Researcher: The target is a Roadblock/LAMTOR2 domain-containing protein from Burkholderiales.

Target sequence: MNITPRIKLAAESAIDTLMREIKGVKAVVISTEDGLELAARVENTAQVARLSAIASSLAALGAVAGEESQLGDCDNVTIEATHGHILMLQARHPDVTLIVSVVAGREAIIGQVLYFAKQATLSLQHA

Starting minibinder: SNLSPAERELERLKASLREQIKIIKAIIKNVEAALVVKRAELKNEGGSMAGGELAALQLAIRILEKWKIKLEGIIAKHREFIAQ

Structure prediction before any mutation:
Amino acid sequence: MNITPRIKLAAESAIDTLMREIKGVKAVVISTEDGLELAARVENTAQVARLSAIASSLAALGAVAGEESQLGDCDNVTIEATHGHILMLQARHPDVTLIVSVVAGREAIIGQVLYFAKQATLSLQHA
Amino acid sequence: SNLSPAERELERLKASLREQIKIIKAIIKNVEAALVVKRAELKNEGGSMAGGELAALQLAIRILEKWKIKLEGIIAKHREFIAQ
């Protein structure tokens, strides 16, 4: 298991920052790329599995798209939908790849969500 | 139950992965449906398509095929974790 207390504390801190700094965040899950939860802030526990499965599926599609376009690894995928947003970002820590998954409502400012989610990935990568 | 806290957490993680498998399988079904349609289009109309149109259809099929393979790989990894 490559998850240290430092990485777990960094994940919890990143979620606190996301929830504090961004209006309209509905769910956040930080997990390993294998779907194992490190930290979550959700309205109900079913959202952890659902968001984790969606995030890993989006990461897989992003990897294919990046490869086919000769752009390399996919760092993030953003879905802007009728009632909100889904963001999936990868944090490539030297020991383990982590996924930051965010659901935000329509009132959220997508650039703000992406900015703070990117800061979370940087914090996780250096934990 | 007589499970330790660690055993209880492991069972919670396994339950999460089982639910994730169900969701990813639903995504795969949608990918398979899209592939059926696009492969039929290629077979029926590919010979009469402009080069750019043909290349775009072939790329869409290749992306969907590769995506399906990666999704199946995720399911396989989840099953391995659950089995241990």

Modeller: All structures and outcomes here are computed predictions about the binding interface, not measurements.

Researcher: Suppose the binder carries A50S. Would that be an upgrade for binding?

Modeller: No, the prediction is more of a wash. Neither alanine nor serine at this loop position keeps contact with the target. The starting design remains the baseline.

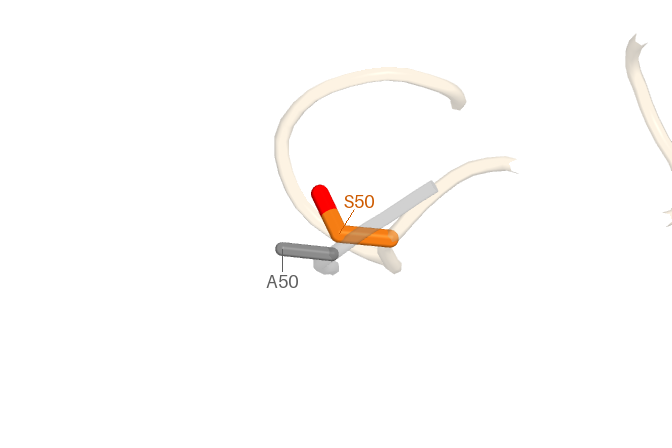
A50S, with the old side chain gray and the new one orange; target residues, blue in close-ups, are too distant to appear. Only one of the repeated predictions is pictured each time, with dashes for its possible hydrogen bonds; the text counts only contacts that most of the models share.

Researcher: Would L13F+I23L+R62M+K70F be preferred over the baseline?

Modeller: No, the baseline is predicted to bind far better. Its Leu13 rests on target Leu36, Ile23 on target Arg50 and Ala53, and Lys70 on target Ala60 and Val64, while Arg62 forms a salt bridge with target Glu68. Methionine cannot keep that bridge, but the variant has no reliable placement, and no single mutation can be blamed.

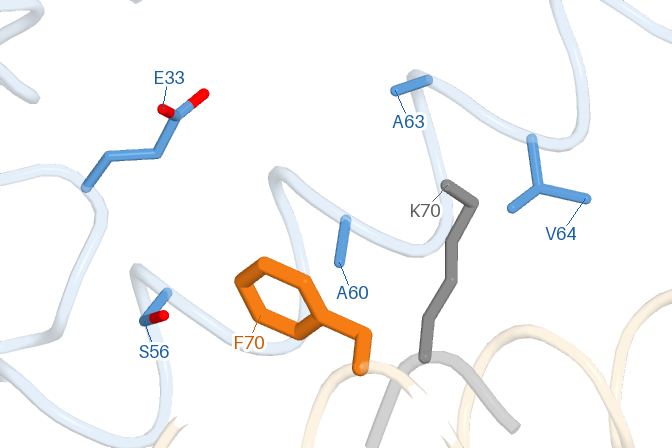
K70F near target Ala60, Ala63 and Val64.

Researcher: Is binding preserved, improved or reduced following R12M+L17N+W67D+I74D?

Modeller: Greatly reduced, in the prediction. Binder Arg12 has no stable contact here, but Leu17 meets target Leu36, Ile74 meets target Ser56, and Trp67 covers target Ala60 and Leu61. The new contacts are uncertain, though making three hydrophobic side chains polar or charged plausibly undermines the packing.

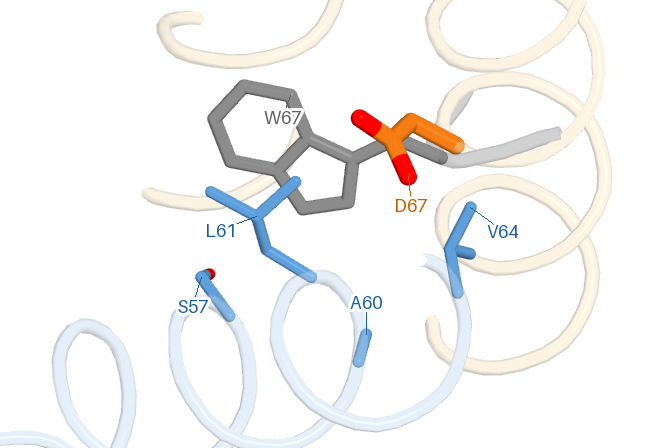
W67D, overlaid on the earlier design's pose, with target Ser57, Ala60, Leu61 and Val64.

Researcher: Is the I24H+L59A+W67F+I69A version a better binder than the baseline?

Modeller: No, it is predicted to be poorer. Binder Phe67 still covers target Ala60 and Leu61, but lacks the ring NH that lets tryptophan hydrogen-bond to the backbone of target Ser57. Shortening binder Leu59 removes its contact with target Glu68, which binder Ile63 now meets. Binder His24 leans on target Ala53, which isoleucine only grazes, and position 69 stays off the interface. The missing hydrogen bond may matter, but this step doesn't isolate it.

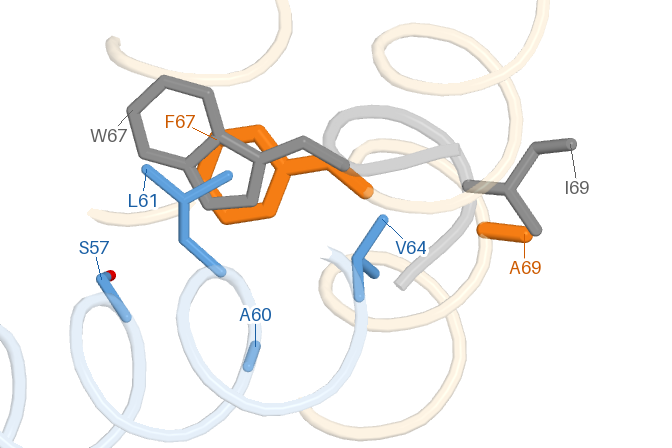
W67F+I69A with target Ser57, Ala60, Leu61 and Val64.

Researcher: Suppose someone swaps in R12K+I63E. Is that an upgrade?

Modeller: No, a large predicted downgrade, with no dependable bound arrangement. Binder position 12 keeps its positive charge, whereas Ile63, which lies against target Val64, becomes acidic. A carboxylate beside that nonpolar side chain seems the likelier problem.

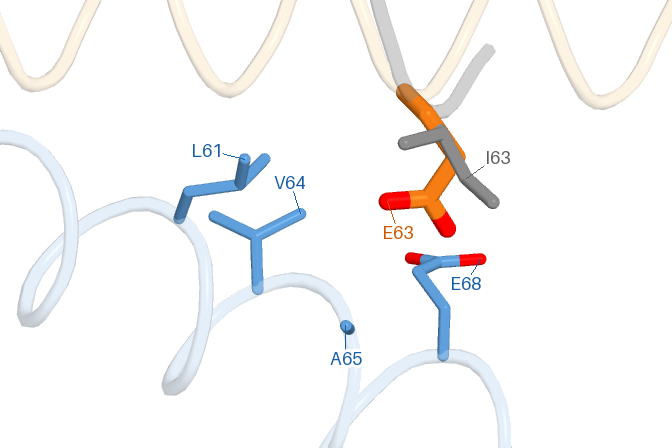
I63E near target Leu61, Val64, Ala65 and Glu68.

Researcher: Would S16N+R39K be preferred for engaging the target?

Modeller: Yes, it is predicted to bind better and becomes the baseline. In the binder's first helix, Asn16 rests on target Ala49, which the shorter serine hardly reaches. Position 39 has no lasting contact either way, and binder Lys77 gains contact with target Asp34. The added packing may help, though neither mutation can take sole credit.

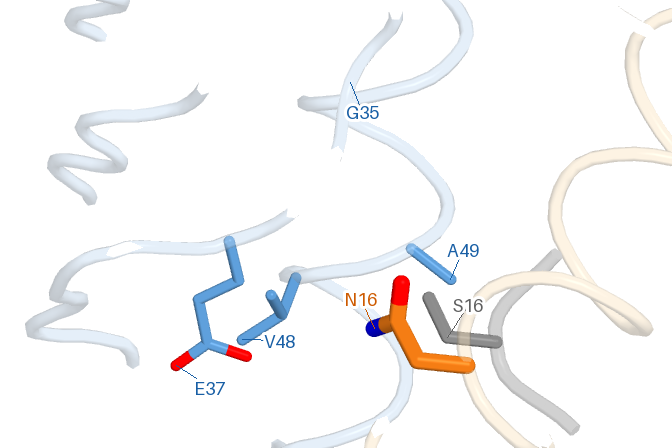
S16N near target Gly35, Glu37, Val48 and Ala49.

Researcher: Does I63E alone preserve, improve or reduce binding?

Modeller: It sharply reduces predicted binding. Binder Glu63 still touches target Val64, but sits close to the like charge of target Glu68, and binder Arg62 stops packing against that glutamate. Repulsion and poorer hydrophobic packing are reasonable explanations.

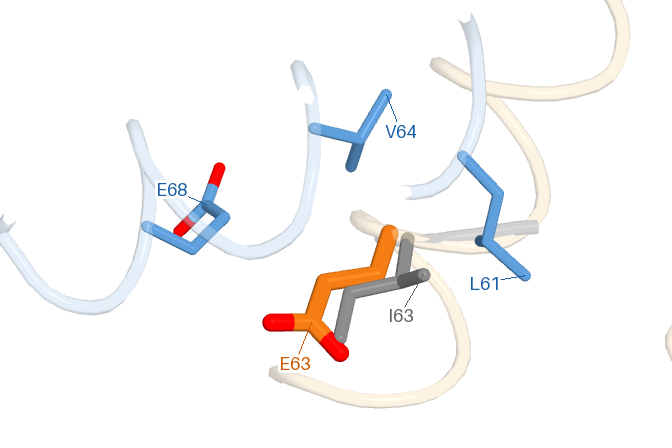
I63E with target Leu61, Val64 and Glu68.

Researcher: Is the R12Y+E19M version a better binder?

Modeller: No, they are predicted to be on par, so the baseline stays. Its Arg12 now forms a salt bridge with target Glu37; tyrosine substitutes a hydrogen bond and lies against target Glu37 and Thr45. Binder Met19 keeps glutamate's contact with target Ala49 and adds target Ala46. Extra packing may simply offset the lost charge pair.

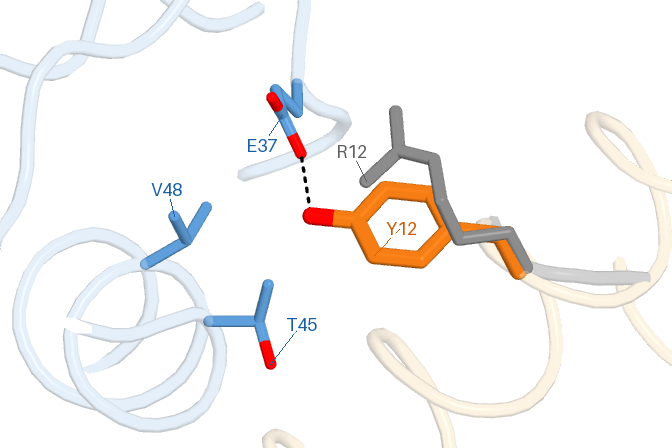
R12Y near target Glu37, Thr45 and Val48.

Researcher: Would swapping in K66E+K70I+L71Y+F81M be an upgrade?

Modeller: No, a severe computed downgrade, and the variant cannot be placed with confidence. In the baseline, Lys66 and Lys70 lie against target Val64, Leu71 against target Ser57, and Phe81 against target Leu36. Binder Lys66 also pairs with target Glu68, so reversing its charge could create repulsion, although any of the four mutations may contribute.

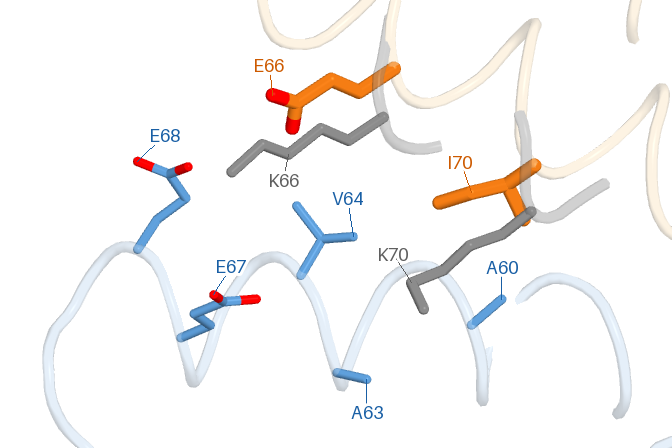
K66E+K70I near target Ala60, Val64, Glu67 and Glu68.

Researcher: Would H78N be preferred over the baseline?

Modeller: Yes, it is expected to bind better and is carried forward. Binder His78, late in the second helix, lies against target Asp34 and hydrogen-bonds to its backbone. The smaller asparagine only brushes that residue, and binder Lys77 loses a salt bridge to it. These contacts don't explain the gain.

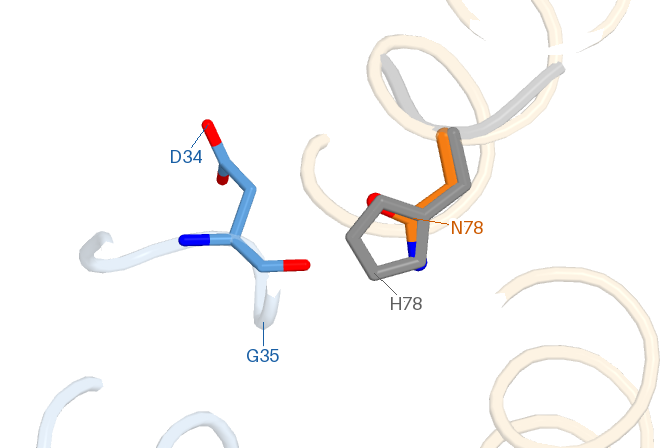
H78N beside target Asp34 and Gly35.

Researcher: On this baseline, is binding preserved, improved or reduced by A50S?

Modeller: Preserved, as modelled. The loop residue again makes no stable target contact in either form. Binder Ile74 picks up target Asp34 without evident benefit, and the mutation is not kept.

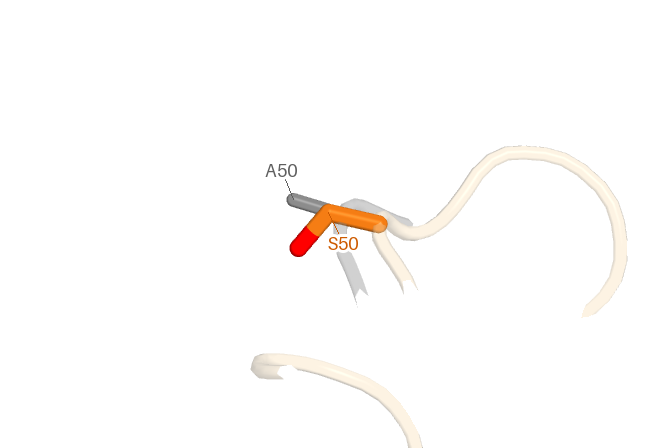
A50S, with no target residue near enough to draw.

Researcher: Does Q20H+W67M make a better binder than the baseline?

Modeller: No, a far poorer one by prediction. Binder Gln20 fits among target Gly35, Ala49, Ser52 and Ala53, hydrogen-bonding to the glycine's backbone. Histidine bonds instead to target Ser56 and the backbones of target Asp34 and Ser52. Binder Met67 retains target Leu61, but loses target Ala60 and the bond to target Ser57. Neighbouring contacts shift too, and the new hydrogen bonds apparently don't compensate for the original fit.

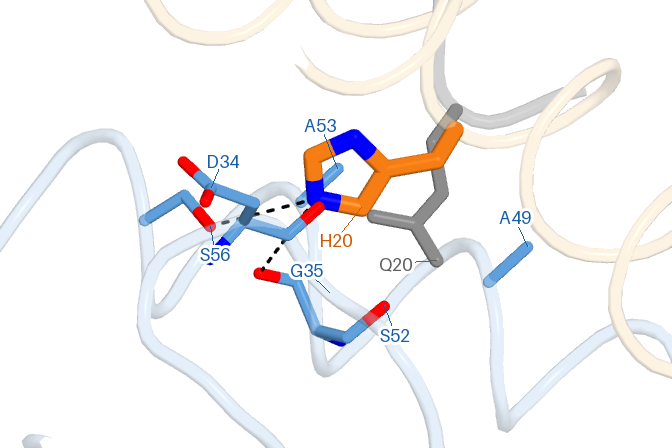
Q20H among target Asp34, Gly35, Ser52, Ala53 and Ser56.

Researcher: Suppose R62Y+K70V goes in. Would that upgrade binding?

Modeller: No, it is a large predicted downgrade. Binder Tyr62 still touches target Glu68 but cannot form arginine's salt bridge. Binder Val70 keeps target Ala60 but no longer reaches target Val64, while binder Ile23 gains target Ala49. Lost charge and lost reach may both matter.

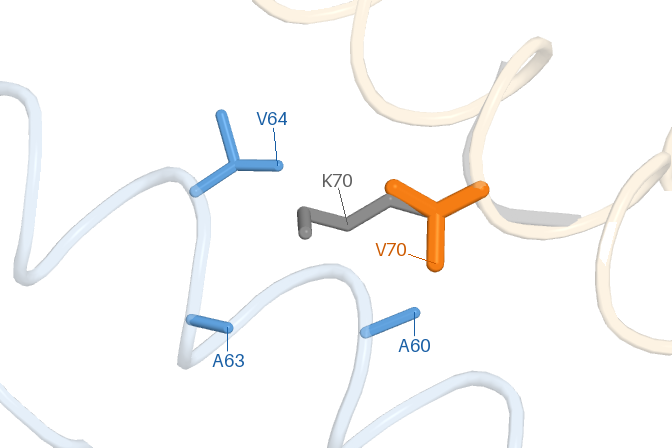
K70V near target Ala60, Ala63 and Val64.

Researcher: Would Q20W+W67I be preferred for engaging the target?

Modeller: No, the baseline's predicted binding is much better. Binder Trp20 reaches target Asp34 and hydrogen-bonds to target Ser56, but gives up glutamine's bond to target Gly35. Binder Ile67 keeps only target Leu61. Elsewhere, binder Leu71 and Ile74 leave target Ser57 and Ser56, while binder Ile74 and Lys77 engage target Asp34. Enlarging one side chain while shrinking the other may unsettle how the helices sit.

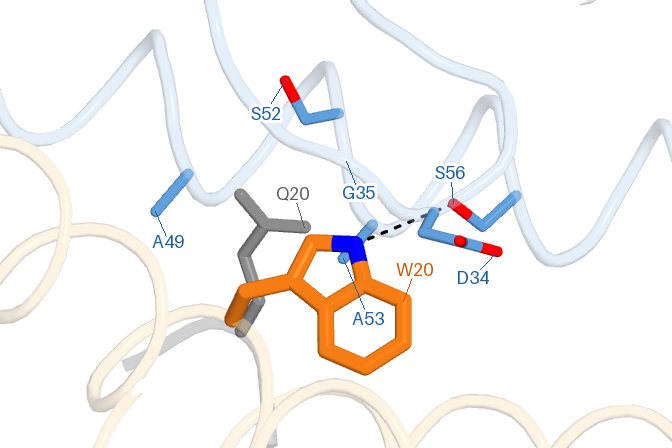
Q20W among target Asp34, Gly35, Ser52, Ala53 and Ser56.

Researcher: Is binding preserved, improved or reduced following L13M+N16Y+L17Q+R62M?

Modeller: Predicted binding is heavily reduced. These mutations replace both binder leucines on target Leu36, the asparagine on target Ala49 and the arginine paired with target Glu68. Weaker hydrophobic cover and a missing salt bridge are plausible causes, but the variant's position is too uncertain to tell.

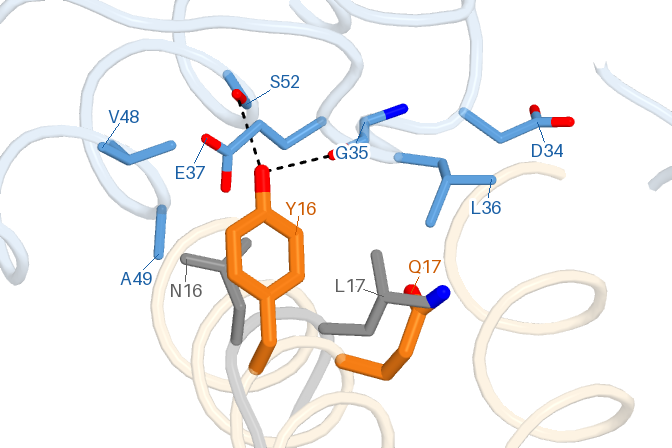
N16Y+L17Q near target Gly35, Leu36, Glu37 and Ala49.

Researcher: Is the N16S+N30D+A33E+A34S version a better binder?

Modeller: Yes, it is the better predicted binder and becomes the baseline. Binder position 16 returns to serine and only grazes target Ala49, so asparagine's packing there appears dispensable. The other three positions, also in the first helix, have no persistent target contact before or after. Binder Ile74 gains target Asp34, while binder Ile24 loses packing on target Ala53. The contacts offer no clear cause.

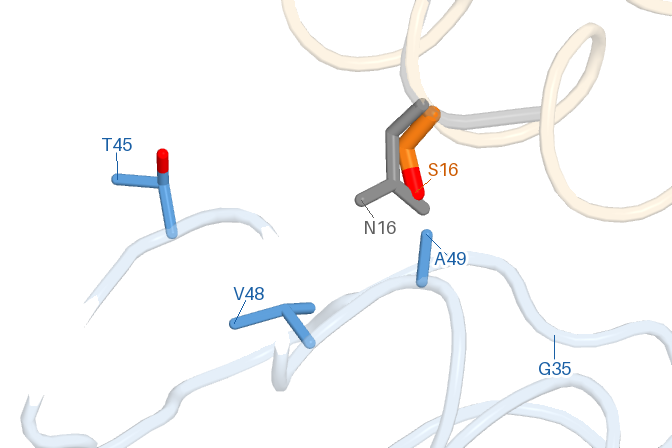
N16S near target Gly35, Thr45, Val48 and Ala49.

Researcher: Suppose someone introduces E19D+I24A. Is that an upgrade?

Modeller: No, a large downgrade in the prediction. Binder Asp19 scarcely reaches target Ala49, where glutamate rests, and Ala24 loses isoleucine's light touch on target Ala53 and Ser57. Target Asp34 also loses its packing with binder Ile74 and the backbone hydrogen bond that binder Asn78 makes in this baseline. The longer side chains may help seat the binder.

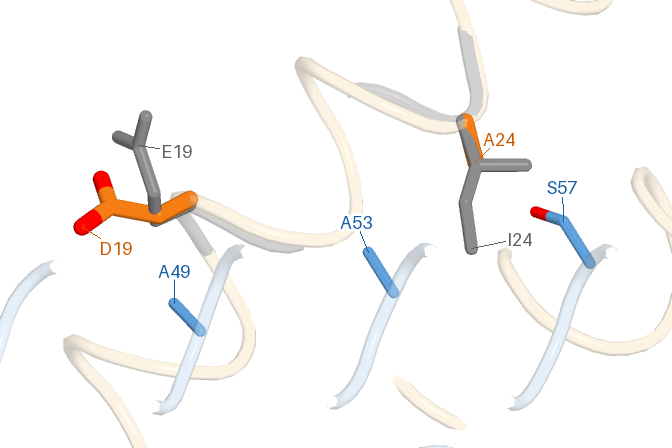
E19D+I24A with target Ala49, Ala53 and Ser57.

Researcher: Which design is best overall?

Modeller: The one carrying N30D+A33E+A34S+R39K+H78N, which is predicted to bind far better than the start and has a confidently modelled interface.

Its sequence: SNLSPAERELERLKASLREQIKIIKAIIKDVEESLVVKKAELKNEGGSMAGGELAALQLAIRILEKWKIKLEGIIAKNREFIAQ

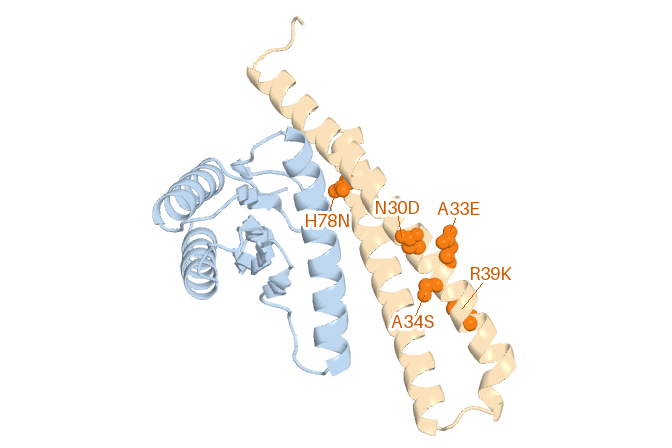
The final complex, with the target pale blue, the binder pale orange and side chains that differ from the start as orange spheres.

Researcher: What does this target want from a binder?

Modeller: The predictions favor hydrophobic packing bordered by positive charge. On the binder's second helix, that means Ile63 against target Val64, and Trp67 covering target Ala60 and Leu61 while bonding to the backbone of target Ser57. Binder Leu71 and Ile74 extend the packing. Long basic side chains suit the edge: binder Arg62 and Lys66 pair with target Glu68, the lysine also with target Glu67, and binder Lys70 spans target Ala60 and Val64.

Around the target's loop, they favor binder Leu13, Leu17 and Phe81 on target Leu36, with the amides of binder Gln20 and Asn78 bonding to the backbones of target Gly35 and Asp34. Only the preferences for isoleucine over glutamate at 63 and asparagine over histidine at 78 rest on single mutations; the others are inferred from contacts and combined changes.

The predictions argue against acids near target Glu68, polar replacements for hydrophobic contacts, replacing binder Trp67 or Gln20, and shortening binder positions 19 and 24 together. Extra contacts alone don't guarantee better predicted binding.